# Minibinder mutations against an actinomycete ATPase

Target, an ATPase from Actinomycetes (possibly a single domain of it): MRRPPIVWRHLVNLAELITGVTRTVTTQGSHHTVQLEHVYEASPVEIWDAITQPQRLEKWFEPTEGELIEGGRYQLTESGTEGTIQRCDRPRSVNITWEYEGDESAVQVTLQPLEGGTHLTIRHTMEENDHWRTYGPAATGIGWESSLMSLALHLNAASSDILQDLCDFAGSTEGHTYTDDAADAWKTAYVQSGADEDQAQQQAIKTAAFYKGTE

Starting minibinder: MKTRREEIKELKEQAKKLIKKLEQEGGNDPAAKKLVKKLKSILDFFKYHGFPFLFPVLRRFLN

Computed backbone of the complex, before any changes:
Amino acid sequence: MRRPPIVWRHLVNLAELITGVTRTVTTQGSHHTVQLEHVYEASPVEIWDAITQPQRLEKWFEPTEGELIEGGRYQLTESGTEGTIQRCDRPRSVNITWEYEGDESAVQVTLQPLEGGTHLTIRHTMEENDHWRTYGPAATGIGWESSLMSLALHLNAASSDILQDLCDFAGSTEGHTYTDDAADAWKTAYVQSGADEDQAQQQAIKTAAFYKGTE
Amino acid sequence: MKTRREEIKELKEQAKKLIKKLEQEGGNDPAAKKLVKKLKSILDFFKYHGFPFLFPVLRRFLN
Repeated sequence: MRRPPIVWRHLVNLAELITGVTRTVTTQGSHHTVQLEHVYEASPVEIWDAITQPQRLEKWFEPTEGELIEGGRYQLTESGTEGTIQRCDRPRSVNITWEYEGDESAVQVTLQPLEGGTHLTIRHTMEENDHWRTYGPAATGIGWESSLMSLALHLNAASSDILQDLCDFAGSTEGHTYTDDAADAWKTAYVQSGADEDQAQQQAIKTAAFYKGTE
Repeated sequence: MKTRREEIKELKEQAKKLIKKLEQEGGNDPAAKKLVKKLKSILDFFKYHGFPFLFPVLRRFLN
């Protein structure tokens, strides 16, 4: 029997769904990679189906259209992000382009089986630009962390309206505390990769303020 | 009956319309330019799939 589902009415802090998340930043030249790792109790095939089927994605992520096969094009209809599925090795890895408003980056998701679960990794690689210089890795990282929380709720059938619950959390005192803590953790990961500490700190503070609506 | 998803979509469209209006009518007004820059920054965060965290910010600017 898989572990009991989280009782949503008793869980105020949705960041508890991703307590073990690992955050890594790497830089090669002008390219930065934001990497997140988390362990889900679901199997690789169960997670693969959740992250690749449009009828699943619309429940926890975004409505998705297009040809969801290797070489095909996809579109996330809420954000307006689109891209190409460059490689697809079911149920282990998928590589896609991430194209938004003329800006292109790359996302890789990998699923490594564990006894009783899956080690999920997201790697988002992008060119440095003015947005990166202003906000640093926490802008990208916190966005993906909300998706990891969302996926956890979906896999556990723990919410009747996942987006509502995430929006309510984001605006709450607990959500603001999480935002500050996550931005600081991304700053630490960035400094560990060689970034200037003062600059990384300013970027993290600005990102946290932006996500909390205080900027 | 209106879902949070529908609200975010409507707020995003309202933000785009406001940017266009401010760019057309604001001319060289520094306050209009600042507001346009902030609205564009909010919309750029959609790239990072931060929708739940963007909702309070968008609502504040458009309501």

The site was largely helical. On the target, Leu163 and Cys167 met binder helices 1 and 3, while Tyr100, Tyr135 and Phe210 met helix 2, and the loop carrying Glu78 lay against helix 1. Every structure and binding outcome here was computed, not measured.

## p.Arg4Ala + p.Lys12Val + p.Phe51His

Introduced together, these mutations had little predicted effect on binding. Ala4 lost arginine's salt bridge to target Asp168, and Val12 lost lysine's hydrogen bonds to the backbone of target Glu78 and Ser79. His51 hydrogen-bonded to the backbone of target Phe61, perhaps compensating. The starting design remained the running best.

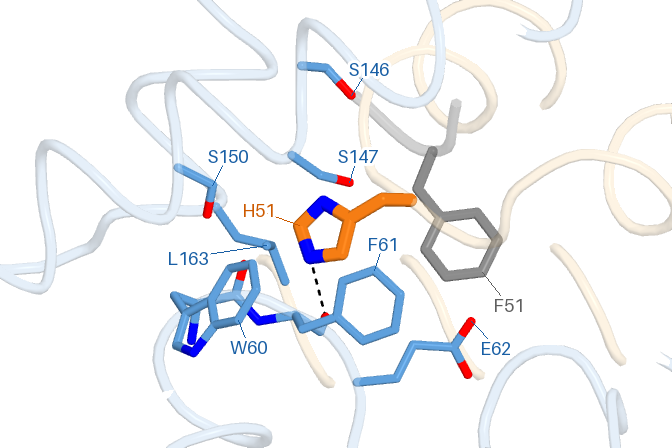
The p.Phe51His mutation near target Phe61 and Glu62, with the old side chain gray, the new one orange and target residues blue. These views use one predicted model apiece and draw its polar contacts as dashes; the text counts only contacts that most of the models share.

## p.Arg4Phe + p.Leu43Val + p.Phe55Met + p.Arg60Asn

This mutant was expected to form its complex about as readily, and was not kept. Phe4 still packed against target Leu163 and Cys167, Met55 still covered Cys167, and Val43 retained a backbone hydrogen bond to target Tyr100. Both arginines' polar contacts disappeared, suggesting that they were dispensable in this combination.

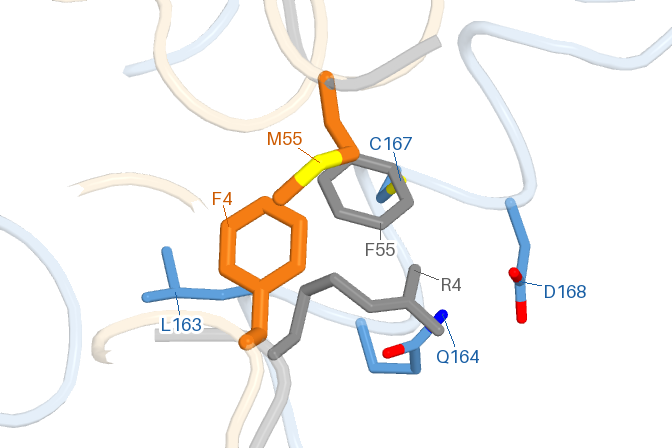
The p.Arg4Phe and p.Phe55Met mutations with target Leu163, Gln164, Cys167 and Asp168.

## p.Ser41Val + p.Phe46Ile + p.His49Gly

Predicted binding was weakened relative to the running best, and the mutant could not be placed reliably. Originally, Ser41 had touched target Phe210, Phe46 had lain against target Ser79 and Tyr100, and His49 had hydrogen-bonded to target Ser146 and Ser147. No single mutation could be blamed.

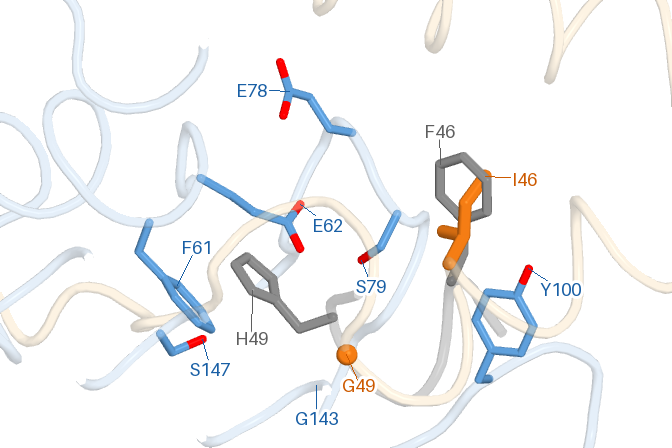
The p.His49Gly and p.Phe46Ile mutations laid onto the earlier pose, near target Phe61, Tyr100 and Ser147.

## p.Ile8Glu

This mutation impaired predicted binding and left the pose uncertain. Ile8 had rested on target Leu163, and a carboxylate was probably a poor partner for that nonpolar side chain.

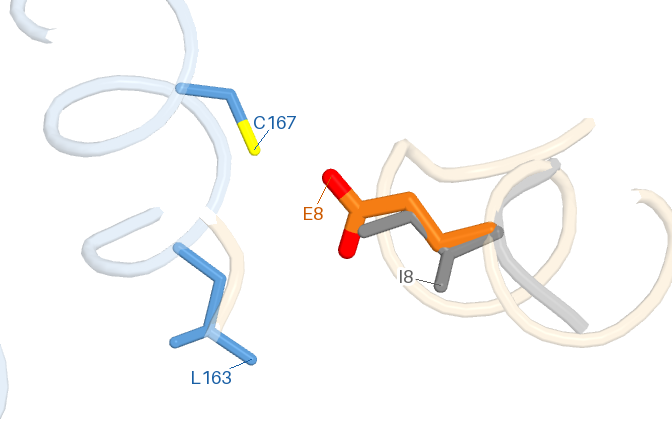
The p.Ile8Glu mutation with target Leu163 and Cys167.

## p.Tyr48Asp

With this mutation, the complex was expected to form far more readily. Tyr48, in the binder's loop, had contacted target His131, Ala139 and Thr140. Asp48 instead hydrogen-bonded to target Trp98 and lay against Tyr100, while binder Phe46 reached target Phe210 and Tyr211. The smaller polar side chain may have let the loop and helix 2 settle better. This mutant became the running best.

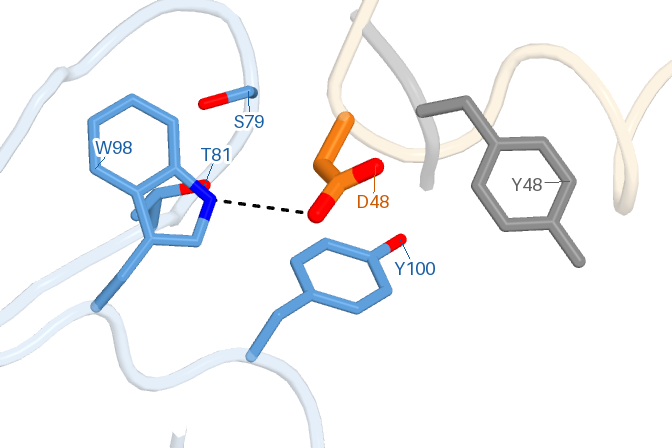
The p.Tyr48Asp mutation near target Trp98 and Tyr100, with the old binder laid onto the new pose.

## p.Arg5Lys + p.Pro52Met + p.Phe53Arg + p.Arg60Leu

Predicted binding fell far below the running best, with no dependable pose. Phe53 had sat among target Ile142, Ala170 and Tyr211, so placing a charge there was a plausible cause. The other mutations also altered contacts, including Arg5's salt bridge to target Glu78.

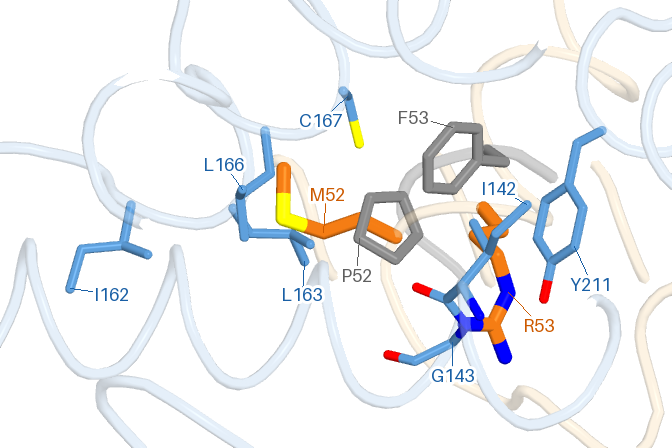
The p.Phe53Arg and p.Pro52Met mutations laid onto the earlier pose, near target Ile142, Leu166 and Tyr211.

## p.Pro52Phe

On its own, this mutation severely impaired predicted binding. Phe52 kept proline's contacts with target Leu163, Leu166 and Cys167 and added Ser146 and Ser150. However, binder Asp48 lost its hydrogen bond to target Trp98, and Phe46 left target Phe210. With these neighbors in the binder's loop, the larger ring may have disturbed the fit.

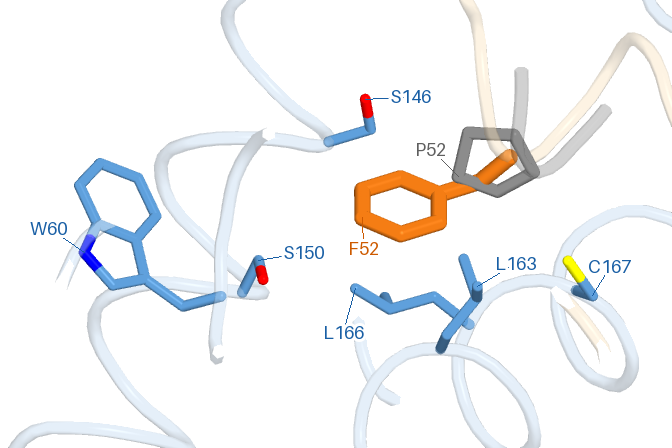
The p.Pro52Phe mutation with target Ser146, Ser150, Leu163 and Leu166.

## p.Lys47Leu

This mutant was expected to form its complex far less readily. Like lysine, Leu47 lay against target Tyr100, but binder Phe46 lost target Phe210 and Tyr211. Removing a positive charge near target Asp103 may have mattered, although the running best showed no salt bridge there.

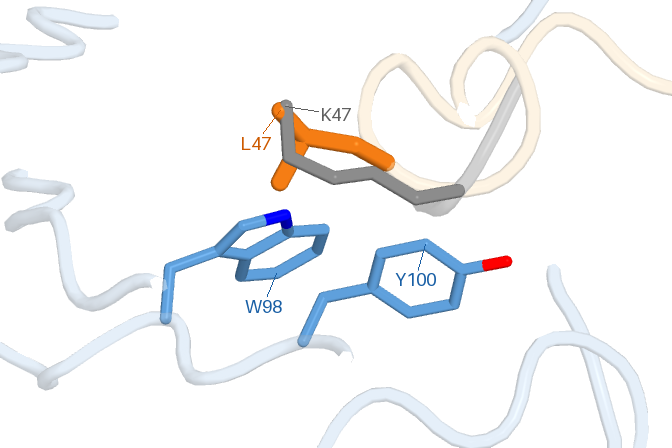
The p.Lys47Leu mutation near target Trp98 and Tyr100, with the old binder laid onto the new pose.

## p.Arg4Thr + p.Arg5Trp + p.Lys47Ile + p.Pro56Thr

Predicted binding was weaker than for the running best. Trp5 spread over target Phe61, Glu62 and Pro63, but the salt bridges from positions 4 and 5 to target Asp168 and Glu78 were gone. Thr56 only grazed the target, and Ile47 again removed the lysine's charge. Their separate effects could not be resolved.

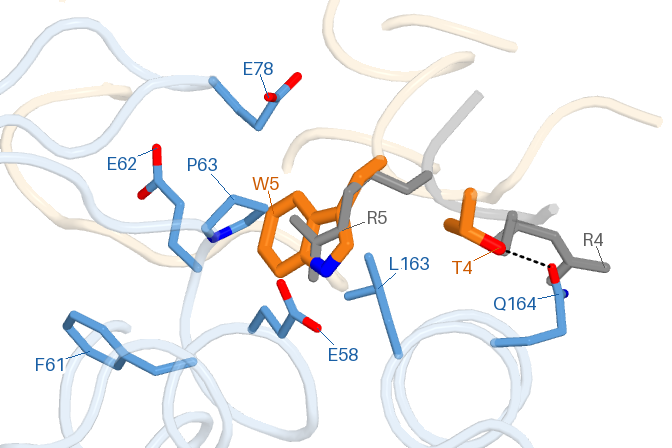
The p.Arg5Trp and p.Arg4Thr mutations with target Phe61, Glu78, Leu163 and Gln164.

## p.Arg4Ala + p.Lys38Arg + p.Phe51His

Together, these mutations impaired predicted binding. Ala4 gave up the salt bridge to target Asp168, while Arg38 gained a hydrogen bond to the backbone of target Glu215 and His51 gained one to target Glu78. Lost packing of binder Phe46 against target Phe210 and Tyr211 may have outweighed those gains.

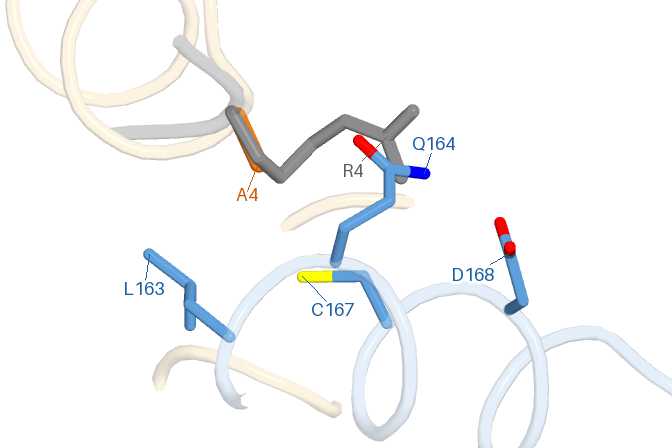
The p.Arg4Ala mutation with target Leu163, Gln164 and Asp168.

## p.Phe55Leu

With this mutation, the complex was expected to form less readily. Phe55 had covered target Cys167, whereas Leu55 scarcely reached it, and binder Ile8 lost target Leu163. Since methionine had kept the Cys167 contact earlier, reach may have mattered more than aromaticity.

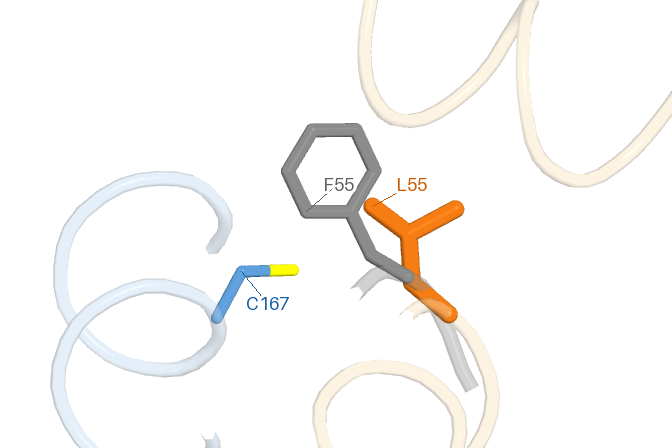
The p.Phe55Leu mutation beside target Cys167.

## p.Phe45Asp + p.Asp48Met + p.Phe53Tyr + p.Phe55Leu

Predicted binding was greatly weakened relative to the running best, and no reliable pose emerged. Asp45 put a charge where phenylalanine had nestled among target Tyr135, Phe210 and Tyr211. The mutant also removed the favorable Asp48, added a hydroxyl at the largely nonpolar position 53 and repeated Leu55. Any of these could have contributed.

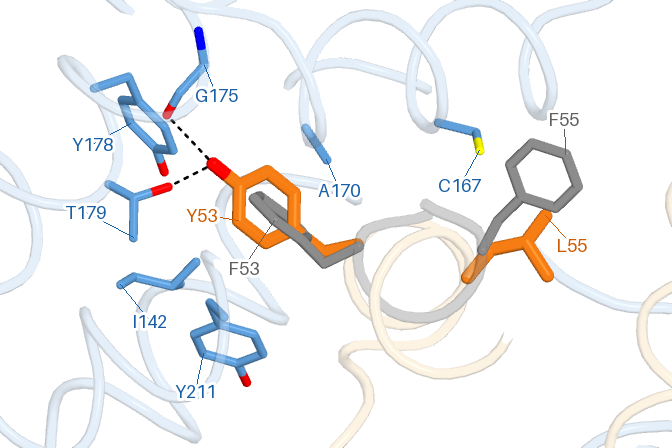
The p.Phe53Tyr and p.Phe55Leu mutations with target Ile142, Cys167, Tyr178 and Tyr211.

## p.Phe45Tyr + p.Phe51Asp + p.Pro52Tyr

These mutations sharply impaired predicted binding and left the placement unresolved. Asp51 put a negative charge where phenylalanine had touched target Glu78, possibly causing repulsion. Tyr45 and Tyr52 added bulk and hydroxyls at positions that had met largely nonpolar surfaces.

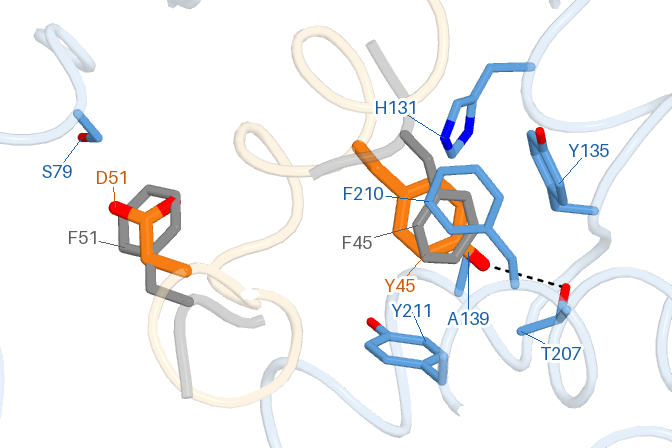
The p.Phe45Tyr and p.Phe51Asp mutations with target Ser79, Tyr135, Phe210 and Tyr211.

## p.Ile8Phe + p.His49Gly + p.Phe51His + p.Pro52Phe

This mutant was expected to form its complex more readily, and became the running best. The pose shifted. Phe8 moved from target Leu163 to Glu78, which also hydrogen-bonded to His51. Gly49 gave up histidine's hydrogen bond to target Tyr211, and Phe52 packed among target Phe61, Ser146, Ser150, Leu163 and Leu166.

Phe52 alone had been costly, and Gly49 and His51 had each appeared in poorer mutants. Removing the side chain at 49 may have made room for Phe52 in the shifted pose, but that pair was never tested alone.

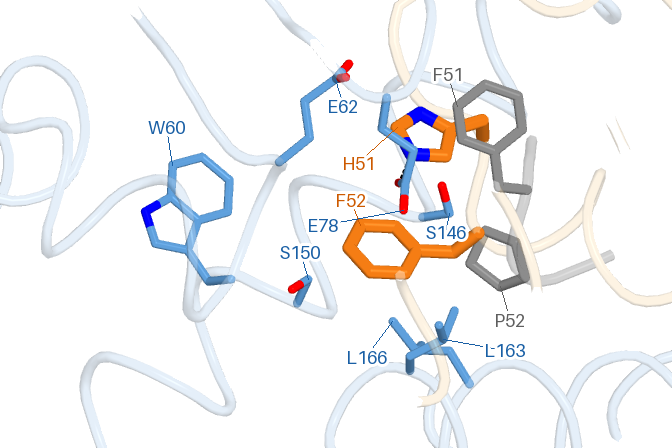
The p.Pro52Phe and p.Phe51His mutations with target Glu78, Ser146, Leu163 and Leu166.

## p.Lys47Arg

Predicted binding was essentially unchanged relative to the running best, so lysine stayed. In the shifted pose, both side chains lay against target Tyr100 and His131 and formed a salt bridge with Asp103. Set beside the leucine and isoleucine mutants, this suggested a preference for a long, positive side chain.

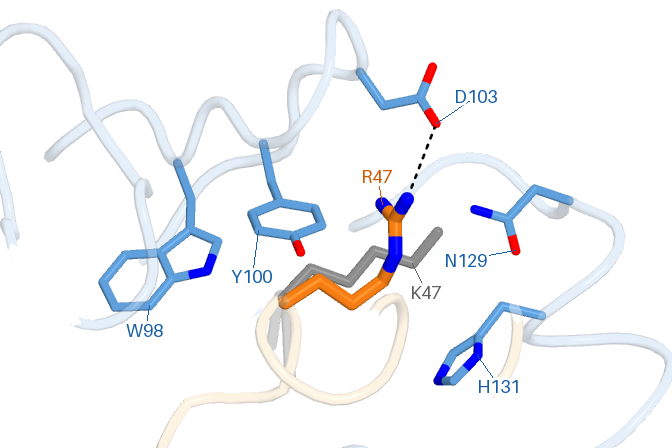
The p.Lys47Arg mutation with target Tyr100, Asp103 and His131.

## p.Arg4Ala + p.Ser41Thr + p.Pro56Ala

Together, these mutations improved predicted binding and were carried forward. Ala4 lost arginine's polar contacts with target Asp161 and Gln164 but still touched Leu163. Thr41 packed against target Tyr135 where serine had hydrogen-bonded, and Ala56 met target Cys167 more closely than proline had. Binder Phe8 also gained target Leu163, and Phe52 gained target Trp60. Closer packing may explain the gain, though no mutation was isolated.

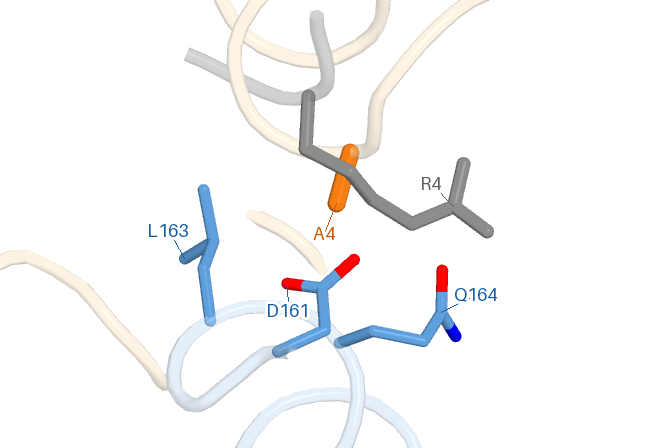
The p.Arg4Ala mutation with target Asp161, Leu163 and Gln164.

## p.Ala4Ser + p.Ile42Tyr + p.Phe46Leu + p.Gly49Ser

This mutant was expected to form its complex far less readily, and was dropped. Ser4 added hydrogen bonds to target Asp161 and Gln164, and Tyr42 added one to the backbone of target Phe210. However, Leu46 lost phenylalanine's contact with target Tyr100, and Ser49 pressed against target Gly143, which glycine had only skirted. Lost packing or a crowded loop could have been responsible.

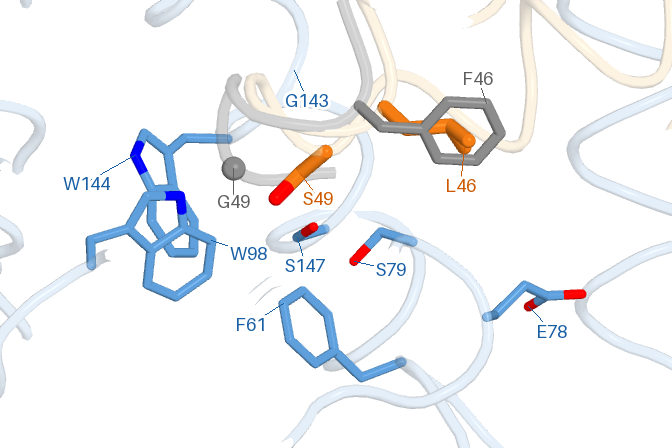
The p.Gly49Ser and p.Phe46Leu mutations with target Ser79, Trp98, Gly143 and Trp144.

## The final design

The best design overall had this sequence: MKTAREEFKELKEQAKKLIKKLEQEGGNDPAAKKLVKKLKTILDFFKDGGHFFLFAVLRRFLN

It carried p.Arg4Ala + p.Ile8Phe + p.Ser41Thr + p.Tyr48Asp + p.His49Gly + p.Phe51His + p.Pro52Phe + p.Pro56Ala. Its interface was modelled with confidence, and its predicted binding was far better than the starting design's.

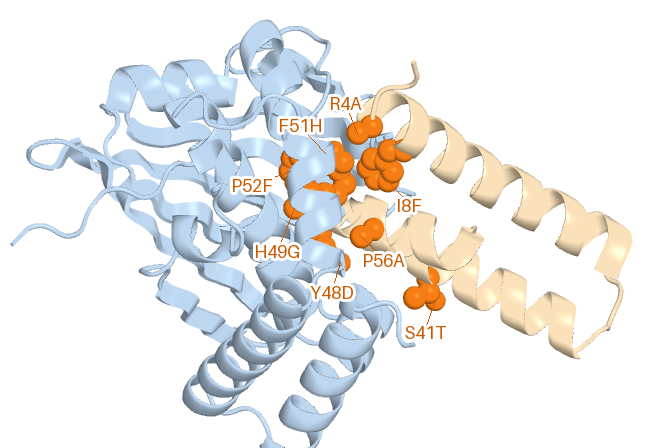
The final complex, with the target pale blue, the binder pale orange and side chains that differ from the start as orange spheres.

## What this target wants from a binder

The predictions favored an interface carried by phenylalanines. Binder Phe45 sat among target Tyr135, Phe210 and Tyr211, Phe46 against target Tyr100, Phe53 among target Ile142, Leu166 and Tyr178, and Phe55 over target Cys167. Phe52, beside target Trp60 and Leu163, was favored only in the company of Phe8, Gly49 and His51.

Among polar positions, the predictions favored aspartate at 48, which ended up hydrogen-bonded to target His131 and Thr140, and lysine or arginine at 47, near target Asp103. Binder Arg5 and His51 paired with target Glu78. Small side chains sufficed at 4 and 56.

The predictions disfavored glutamate at 8, leucine at 47 or 55, and Phe52 on its own. Less certainly, since these came only in combinations, they disfavored charges at 45 and 53, aspartate at 51 and smaller side chains at 46. Extra hydrogen bonds did not rescue mutants that lost aromatic packing.